# Reshaping a nanobody against an ImmA/IrrE family metallo-endopeptidase

The nanobody covers a mostly helical surface of an ImmA/IrrE family metallo-endopeptidase from Eubacteriales, where methionines and leucines lie among charged side chains. All structures and binding effects here come from computation, not experiment.

Target sequence: MSLCEVVEKDSVIAELVDLGKRKDLEIIIKPFKSRARGLMVGKTIAIRKGLSIEEMRYTLAHEMAHAYLHSDKGNTIFSEKHSEYEEQADRAAMMLLDLLEKKKALN

Starting nanobody: QVQLQESGGGLVQAGGSLRLSCAASGSDVSTNSVTWYRQAPGKQREWVATMALTGAKLYASSVEGRFTLSRDNAKNTVYLQMNSLKPEDTAVYYCNLIDGLSEYWGQGTQVTVSS

Backbone model:
Amino acid sequence: MSLCEVVEKDSVIAELVDLGKRKDLEIIIKPFKSRARGLMVGKTIAIRKGLSIEEMRYTLAHEMAHAYLHSDKGNTIFSEKHSEYEEQADRAAMMLLDLLEKKKALN
Amino acid sequence: QVQLQESGGGLVQAGGSLRLSCAASGSDVSTNSVTWYRQAPGKQREWVATMALTGAKLYASSVEGRFTLSRDNAKNTVYLQMNSLKPEDTAVYYCNLIDGLSEYWGQGTQVTVSS
Repeated sequence: MSLCEVVEKDSVIAELVDLGKRKDLEIIIKPFKSRARGLMVGKTIAIRKGLSIEEMRYTLAHEMAHAYLHSDKGNTIFSEKHSEYEEQADRAAMMLLDLLEKKKALN
Repeated sequence: QVQLQESGGGLVQAGGSLRLSCAASGSDVSTNSVTWYRQAPGKQREWVATMALTGAKLYASSVEGRFTLSRDNAKNTVYLQMNSLKPEDTAVYYCNLIDGLSEYWGQGTQVTVSS
């Protein structure tokens, strides 16, 4: 399923993609050789092909959190603070998803 | 005021099972996201599993297939069933509830898995 198809089917993902565009991020879906669900390199978020809608929501929100919180840290996977950055991204992602889902319910 | 209380931790041999409970008051587990984190000694707290407010269940890859979330709305409680436990699952497990921009934490429950 392409990103365009997912955006048409899921309003939460559509909002996340719109937020990414506002941050000048490129979002792509591709096969991964590793078990990772997503990663961010520079201004590009890559999402693993074949994720469920709920997995894609979480993964995209998580990478968006890195873009907002850790954009000046370079590639954080090798940082001694990597686990701290991941924990921050997880909490921010859950908060973002909660807000987007509640926004949807109000409309 | 929102309060979370974890329970169900303890000492168990590898391969065993435990069920953790996160009982909430002041906020509904049925309409908010509830997340389990864990922190091993000397390590950063890490994500384990999330019961999204949609009812979707998400798991870290290290626990998928072994841990199962469930929810009892009448008791306002989220459960984490932990099966096939490994020594590396040893940690304090924390419950987290997010309600909009507000974030709430329990005190944690110790899980110790002996080899």

Numbering runs sequentially along each chain, not by an antibody scheme. Each candidate is made from, and compared with, the best design so far, called the reference.

## The binding loops and the target's last helix

The first candidate changes aspartate 99 to glutamate and serine 102 to threonine in the binder's CDR3 loop. Asp99 forms a salt bridge with target Lys102, while the serine has no steady contact. Predicted binding is weaker. Glu99 only grazes target Asp98 and Lys102, so its extra length may spoil the bridge, though the two replacements are not tested separately.

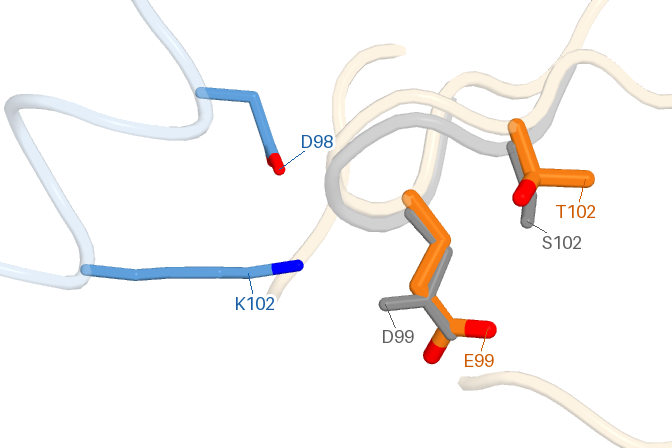
Aspartate 99 to glutamate and serine 102 to threonine, with old side chains gray, new ones orange, and target Asp98 and Lys102 blue. In every panel, a dashed line is a polar contact in that particular model; the text follows the consensus of the predictions, so the two can differ.

In CDR1, threonine 31 to serine trims a residue that just reaches target Lys102. Predicted binding is essentially unchanged, and the reference stays. Serine makes the same glancing contact, suggesting that the methyl group contributes little.

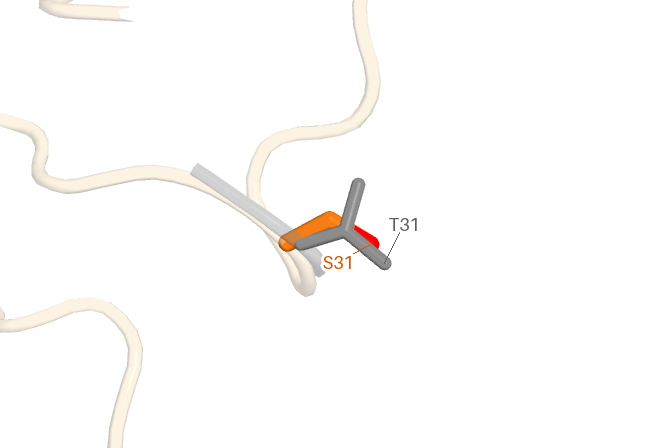
Threonine 31 to serine, with no target residue near enough to draw.

Next, tyrosine 59 to tryptophan in CDR2 accompanies glutamate 103 to glutamine in CDR3. Tyr59 hydrogen-bonds through its backbone to target Arg37; Glu103 lies against target Met95 and Arg91, forming a salt bridge with the latter. Predicted binding is much weaker. No reliable bound arrangement emerges. Losing the charge that pairs with Arg91 is a plausible cause, but this pair alone cannot establish it.

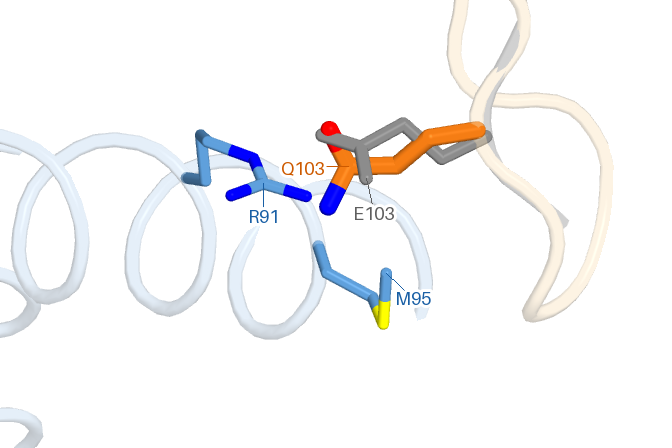
Glutamate 103 to glutamine, overlaid on the reference pose beside target Arg91 and Met95.

Another candidate combines alanine 52 to phenylalanine in CDR2 with glycine 100 to tyrosine in CDR3. Ala52 has no steady contact, and Gly100 makes a backbone hydrogen bond to target Asp98. Predicted binding becomes much stronger, and both replacements enter the reference. Phe52 rests on target Met94 and Leu97, while Tyr100 keeps the backbone bond and lies against target Leu99 and Lys102. Both rings probably bury surface that the small residues left open, although their shares of the gain are unknown.

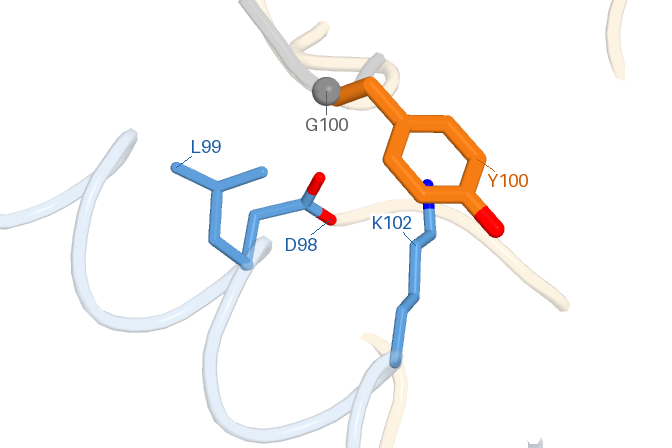
Glycine 100 to tyrosine, with target Asp98, Leu99 and Lys102.

Threonine 54 to asparagine and isoleucine 98 to arginine follow. CDR2's Thr54 touches target Glu101, and CDR3's Ile98 sits on target Met95 and Asp98. The result is weaker predicted binding. Asn54 makes only faint contacts. Arg98 reaches target Met94, Met95 and Asp98 but brings its positive charge near target Arg91, so repulsion may contribute.

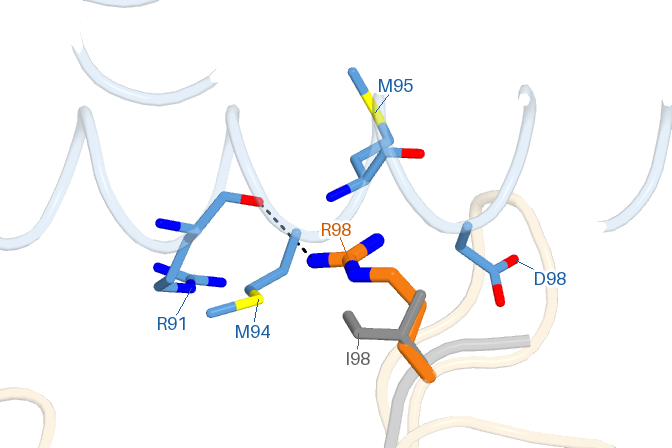
Isoleucine 98 to arginine, with target Arg91, Met94, Met95 and Asp98.

Phenylalanine 52 to methionine and tyrosine 100 to glycine alter the ring on target Met94 and Leu97 and the ring on target Leu99 and Lys102. Predicted binding is far weaker. The nanobody can no longer be placed with confidence, which suggests that at least one ring helps anchor it.

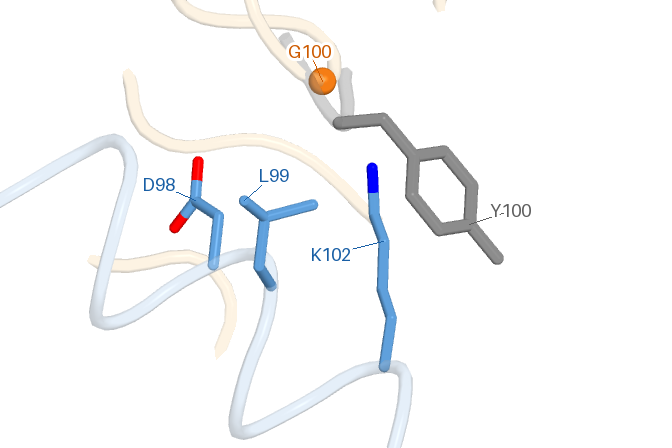
Tyrosine 100 to glycine, with target Asp98, Leu99 and Lys102.

The next candidate pairs alanine 56 to glutamine, at a CDR2 contact with target Glu54, with tyrosine 100 to histidine, at the contact with target Asp98, Leu99 and Lys102. Here too, predicted binding is much weaker. Gln56 still touches Glu54, but His100 loses the backbone bond and merely brushes Lys102. Its smaller, more polar ring may cover this patch poorly, though the glutamine could share the blame.

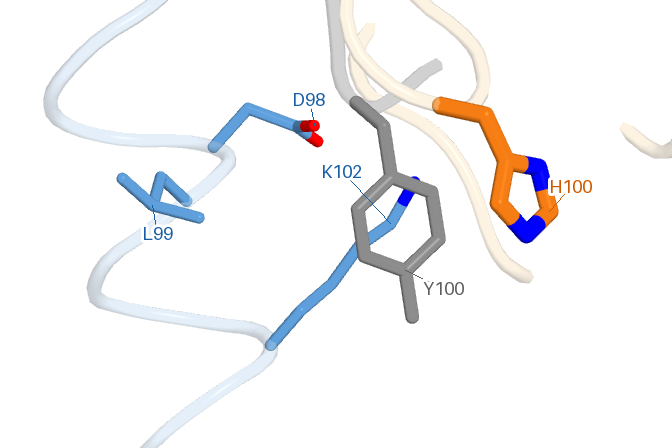
Tyrosine 100 to histidine, with target Asp98, Leu99 and Lys102.

## The methionine patch and its borders

Isoleucine 98 to phenylalanine, made alone, changes the binder residue lying on target Met95 and Asp98. Predicted binding is stronger, and this candidate becomes the reference. Phe98 lies against target Arg91 and Met95, and binder Ser33 gains hydrogen bonds to target Asp98. An aromatic face can suit both arginine's flat charged group and methionine's sulfur. These gains apparently outweigh losses nearby, including binder Asp99's salt bridge and Tyr100's backbone bond.

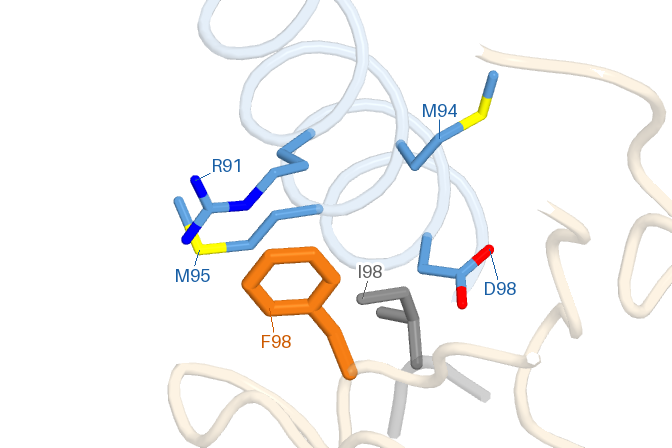
Isoleucine 98 to phenylalanine, with target Arg91, Met94, Met95 and Asp98.

Threonine 35 to phenylalanine in CDR1 and threonine 50 to methionine in CDR2 both face target Met94, which Thr35 grazes and Thr50 presses against. Together they give much weaker predicted binding. There is no dependable model of the complex; two larger side chains may overcrowd this spot.

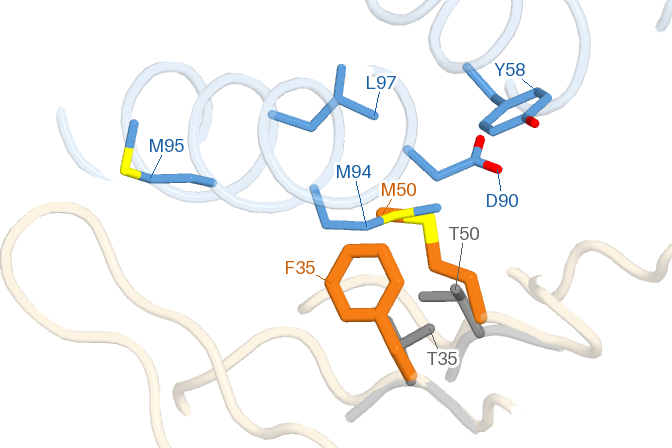
Threonine 35 to phenylalanine and threonine 50 to methionine, overlaid on the reference pose near target Tyr58, Asp90, Met94, Met95 and Leu97.

Tyrosine 59 to tryptophan returns, now with serine 102 to lysine. Tyr59's backbone bonds to target Arg37, and Ser102 has no steady partner. Predicted binding comes out stronger, so both are carried forward. Trp59 keeps the same bond and the new lysine makes no lasting contact, leaving the gain unexplained by contacts.

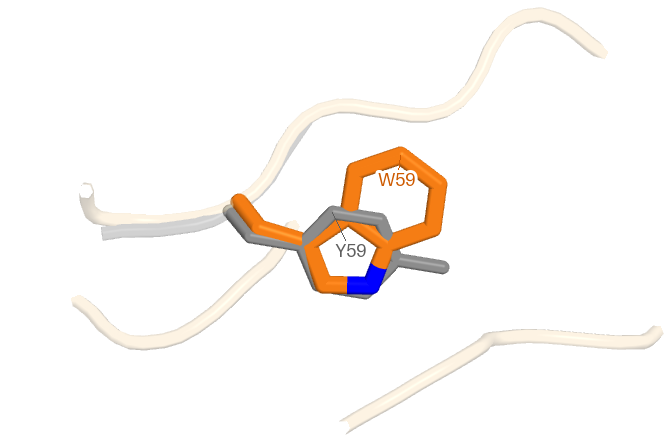
Tyrosine 59 to tryptophan, with no target residue near enough to draw.

Phenylalanine 98 to leucine exchanges the binder's ring on target Arg91 and Met95 for a branched chain. This makes predicted binding weaker. Leu98 touches target Met94, Met95 and Asp98 but misses Arg91, and binder Ser33 loses its hydrogen bonds. The pattern resembles that of isoleucine, supporting a preference for an aromatic ring here.

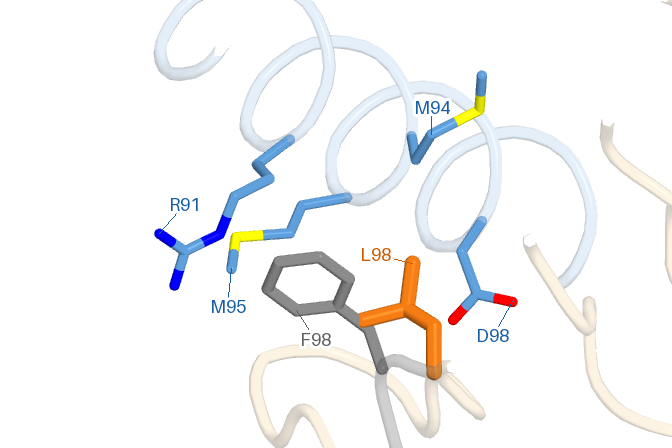
Phenylalanine 98 to leucine, with target Arg91, Met94, Met95 and Asp98.

## Around target Tyr58, Arg91 and Asp98

Serine 33 to isoleucine in CDR1 comes with leucine 58 to glycine in CDR2. Ser33 hydrogen-bonds to target Asp98, and Leu58 nestles against target Glu55 and Tyr58. Predicted binding is far weaker, with no convincing placement of the nanobody. Isoleucine lacks serine's hydroxyl and glycine has no side chain to pack, so either loss could be responsible.

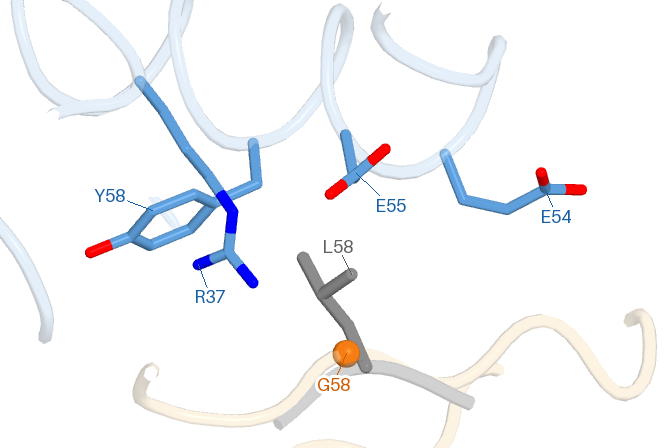
Leucine 58 to glycine, overlaid on the reference pose near target Arg37, Glu54, Glu55 and Tyr58.

Glutamate 103 to glutamine is now made alone, at the binder's salt bridge with target Arg91. Much weaker predicted binding follows, and the bound arrangement becomes uncertain. Glutamine is nearly the same size but neutral, so the charge is probably what matters. This replacement could also account for the earlier result when it accompanied Trp59.

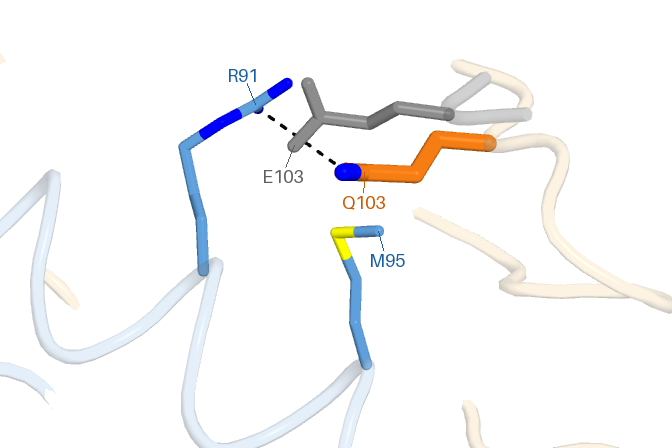
Glutamate 103 to glutamine, with target Arg91 and Met95.

Leucine 58 to tyrosine enlarges the binder side chain that meets target Glu55 and Tyr58. Predicted binding is much weaker, and no trustworthy complex results. Taken with the glycine candidate, this suggests a space that fits leucine's size and shape closely.

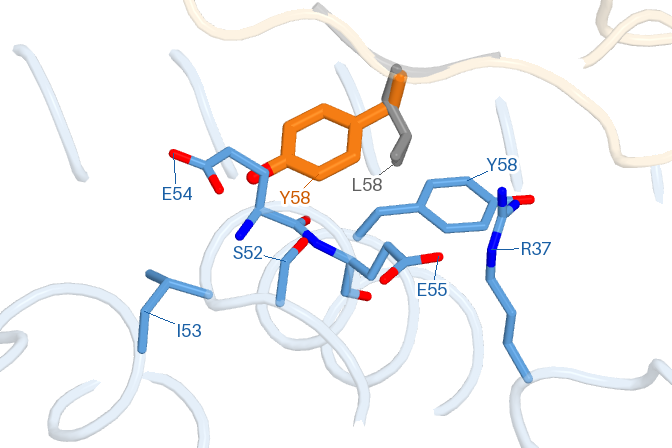
Leucine 58 to tyrosine, overlaid on the reference pose near target Arg37, Glu54, Glu55 and Tyr58.

## Along the helix from target Met94 to Lys102

In CDR3, leucine 101 to isoleucine moves the branch point of a side chain resting on target Met95. Binding is predicted to be weaker. Ile101 still touches Met95, but hydrogen bonds vanish between binder Ser33 and target Asp98, and between binder Tyr37 and target Arg91's backbone. Branching nearer the main chain may shift how the nanobody sits.

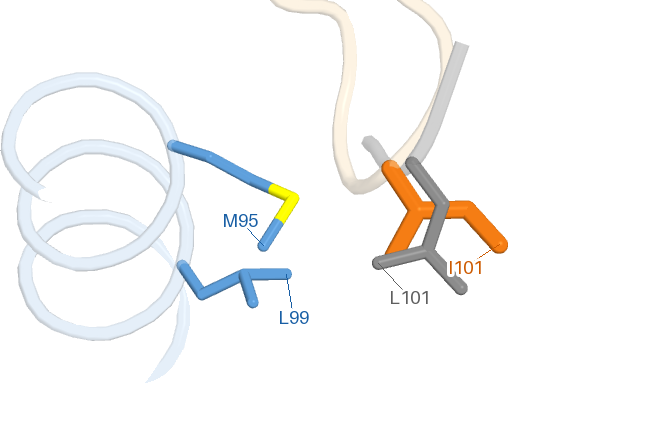
Leucine 101 to isoleucine, with target Met95 and Leu99.

Threonine 50 to lysine and tyrosine 100 to arginine add two positive charges to the binder. Thr50 contacts target Met94, and Tyr100 covers target Leu99 and Lys102. The pair gives weaker predicted binding. Lys50 stretches along target Met94 and Leu97, while Arg100 only skims Lys102. Lost aromatic packing and a charge on a nonpolar patch are both plausible costs.

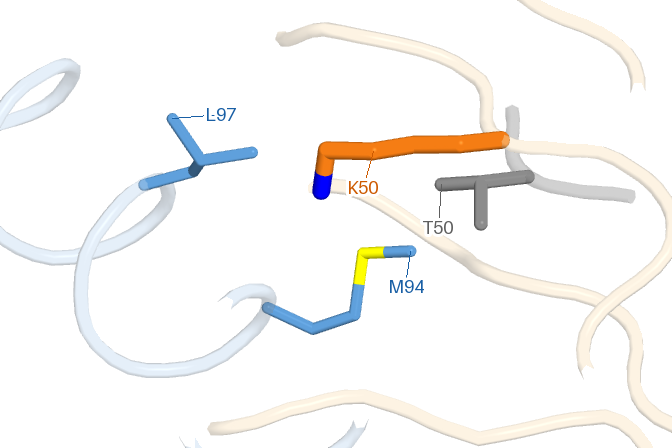
Threonine 50 to lysine, with target Met94 and Leu97.

## The whole interface

The best design carries alanine 52 to phenylalanine, tyrosine 59 to tryptophan, isoleucine 98 to phenylalanine, glycine 100 to tyrosine and serine 102 to lysine. Its predicted binding is much stronger than the starting nanobody's, and its interface is modelled with confidence.

Final nanobody: QVQLQESGGGLVQAGGSLRLSCAASGSDVSTNSVTWYRQAPGKQREWVATMFLTGAKLWASSVEGRFTLSRDNAKNTVYLQMNSLKPEDTAVYYCNLFDYLKEYWGQGTQVTVSS

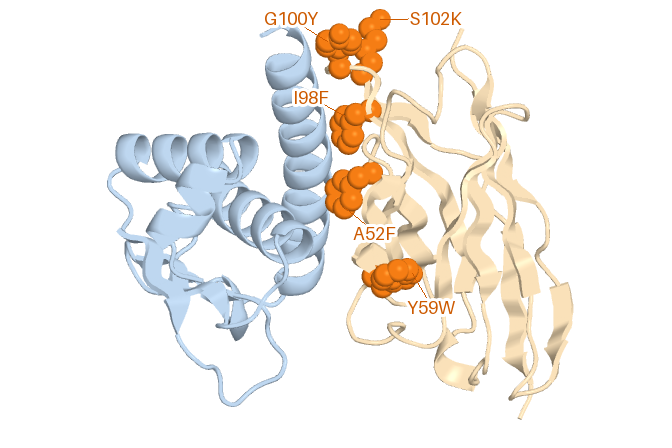
The final complex, with the target pale blue, the binder pale orange and side chains that differ from the start as orange spheres.

The predictions favor aromatic binder residues along the target's last helix: Phe52 on Met94 and Leu97, Phe98 on Arg91 and Met95, and Tyr100 on Leu99 and Lys102. Of these, only Phe98 is tested alone. They also favor a negative charge at binder position 103, opposite target Arg91, and leucine at binder positions 58 and 101. Binder Trp59 and Lys102 help as a pair, for unclear reasons. Ser33's hydrogen bonds and the packing of framework Tyr37, Trp47 and Trp105 round out the binder's modelled grip.

The predictions argue against neutralizing binder Glu103, or placing tyrosine at 58, isoleucine at 101 or a branched aliphatic residue at 98. Less certainly, because the replacements come in pairs, they disfavor bulk at both 35 and 50, positive charge at 50, 98 or 100, and giving up the tyrosine at 100.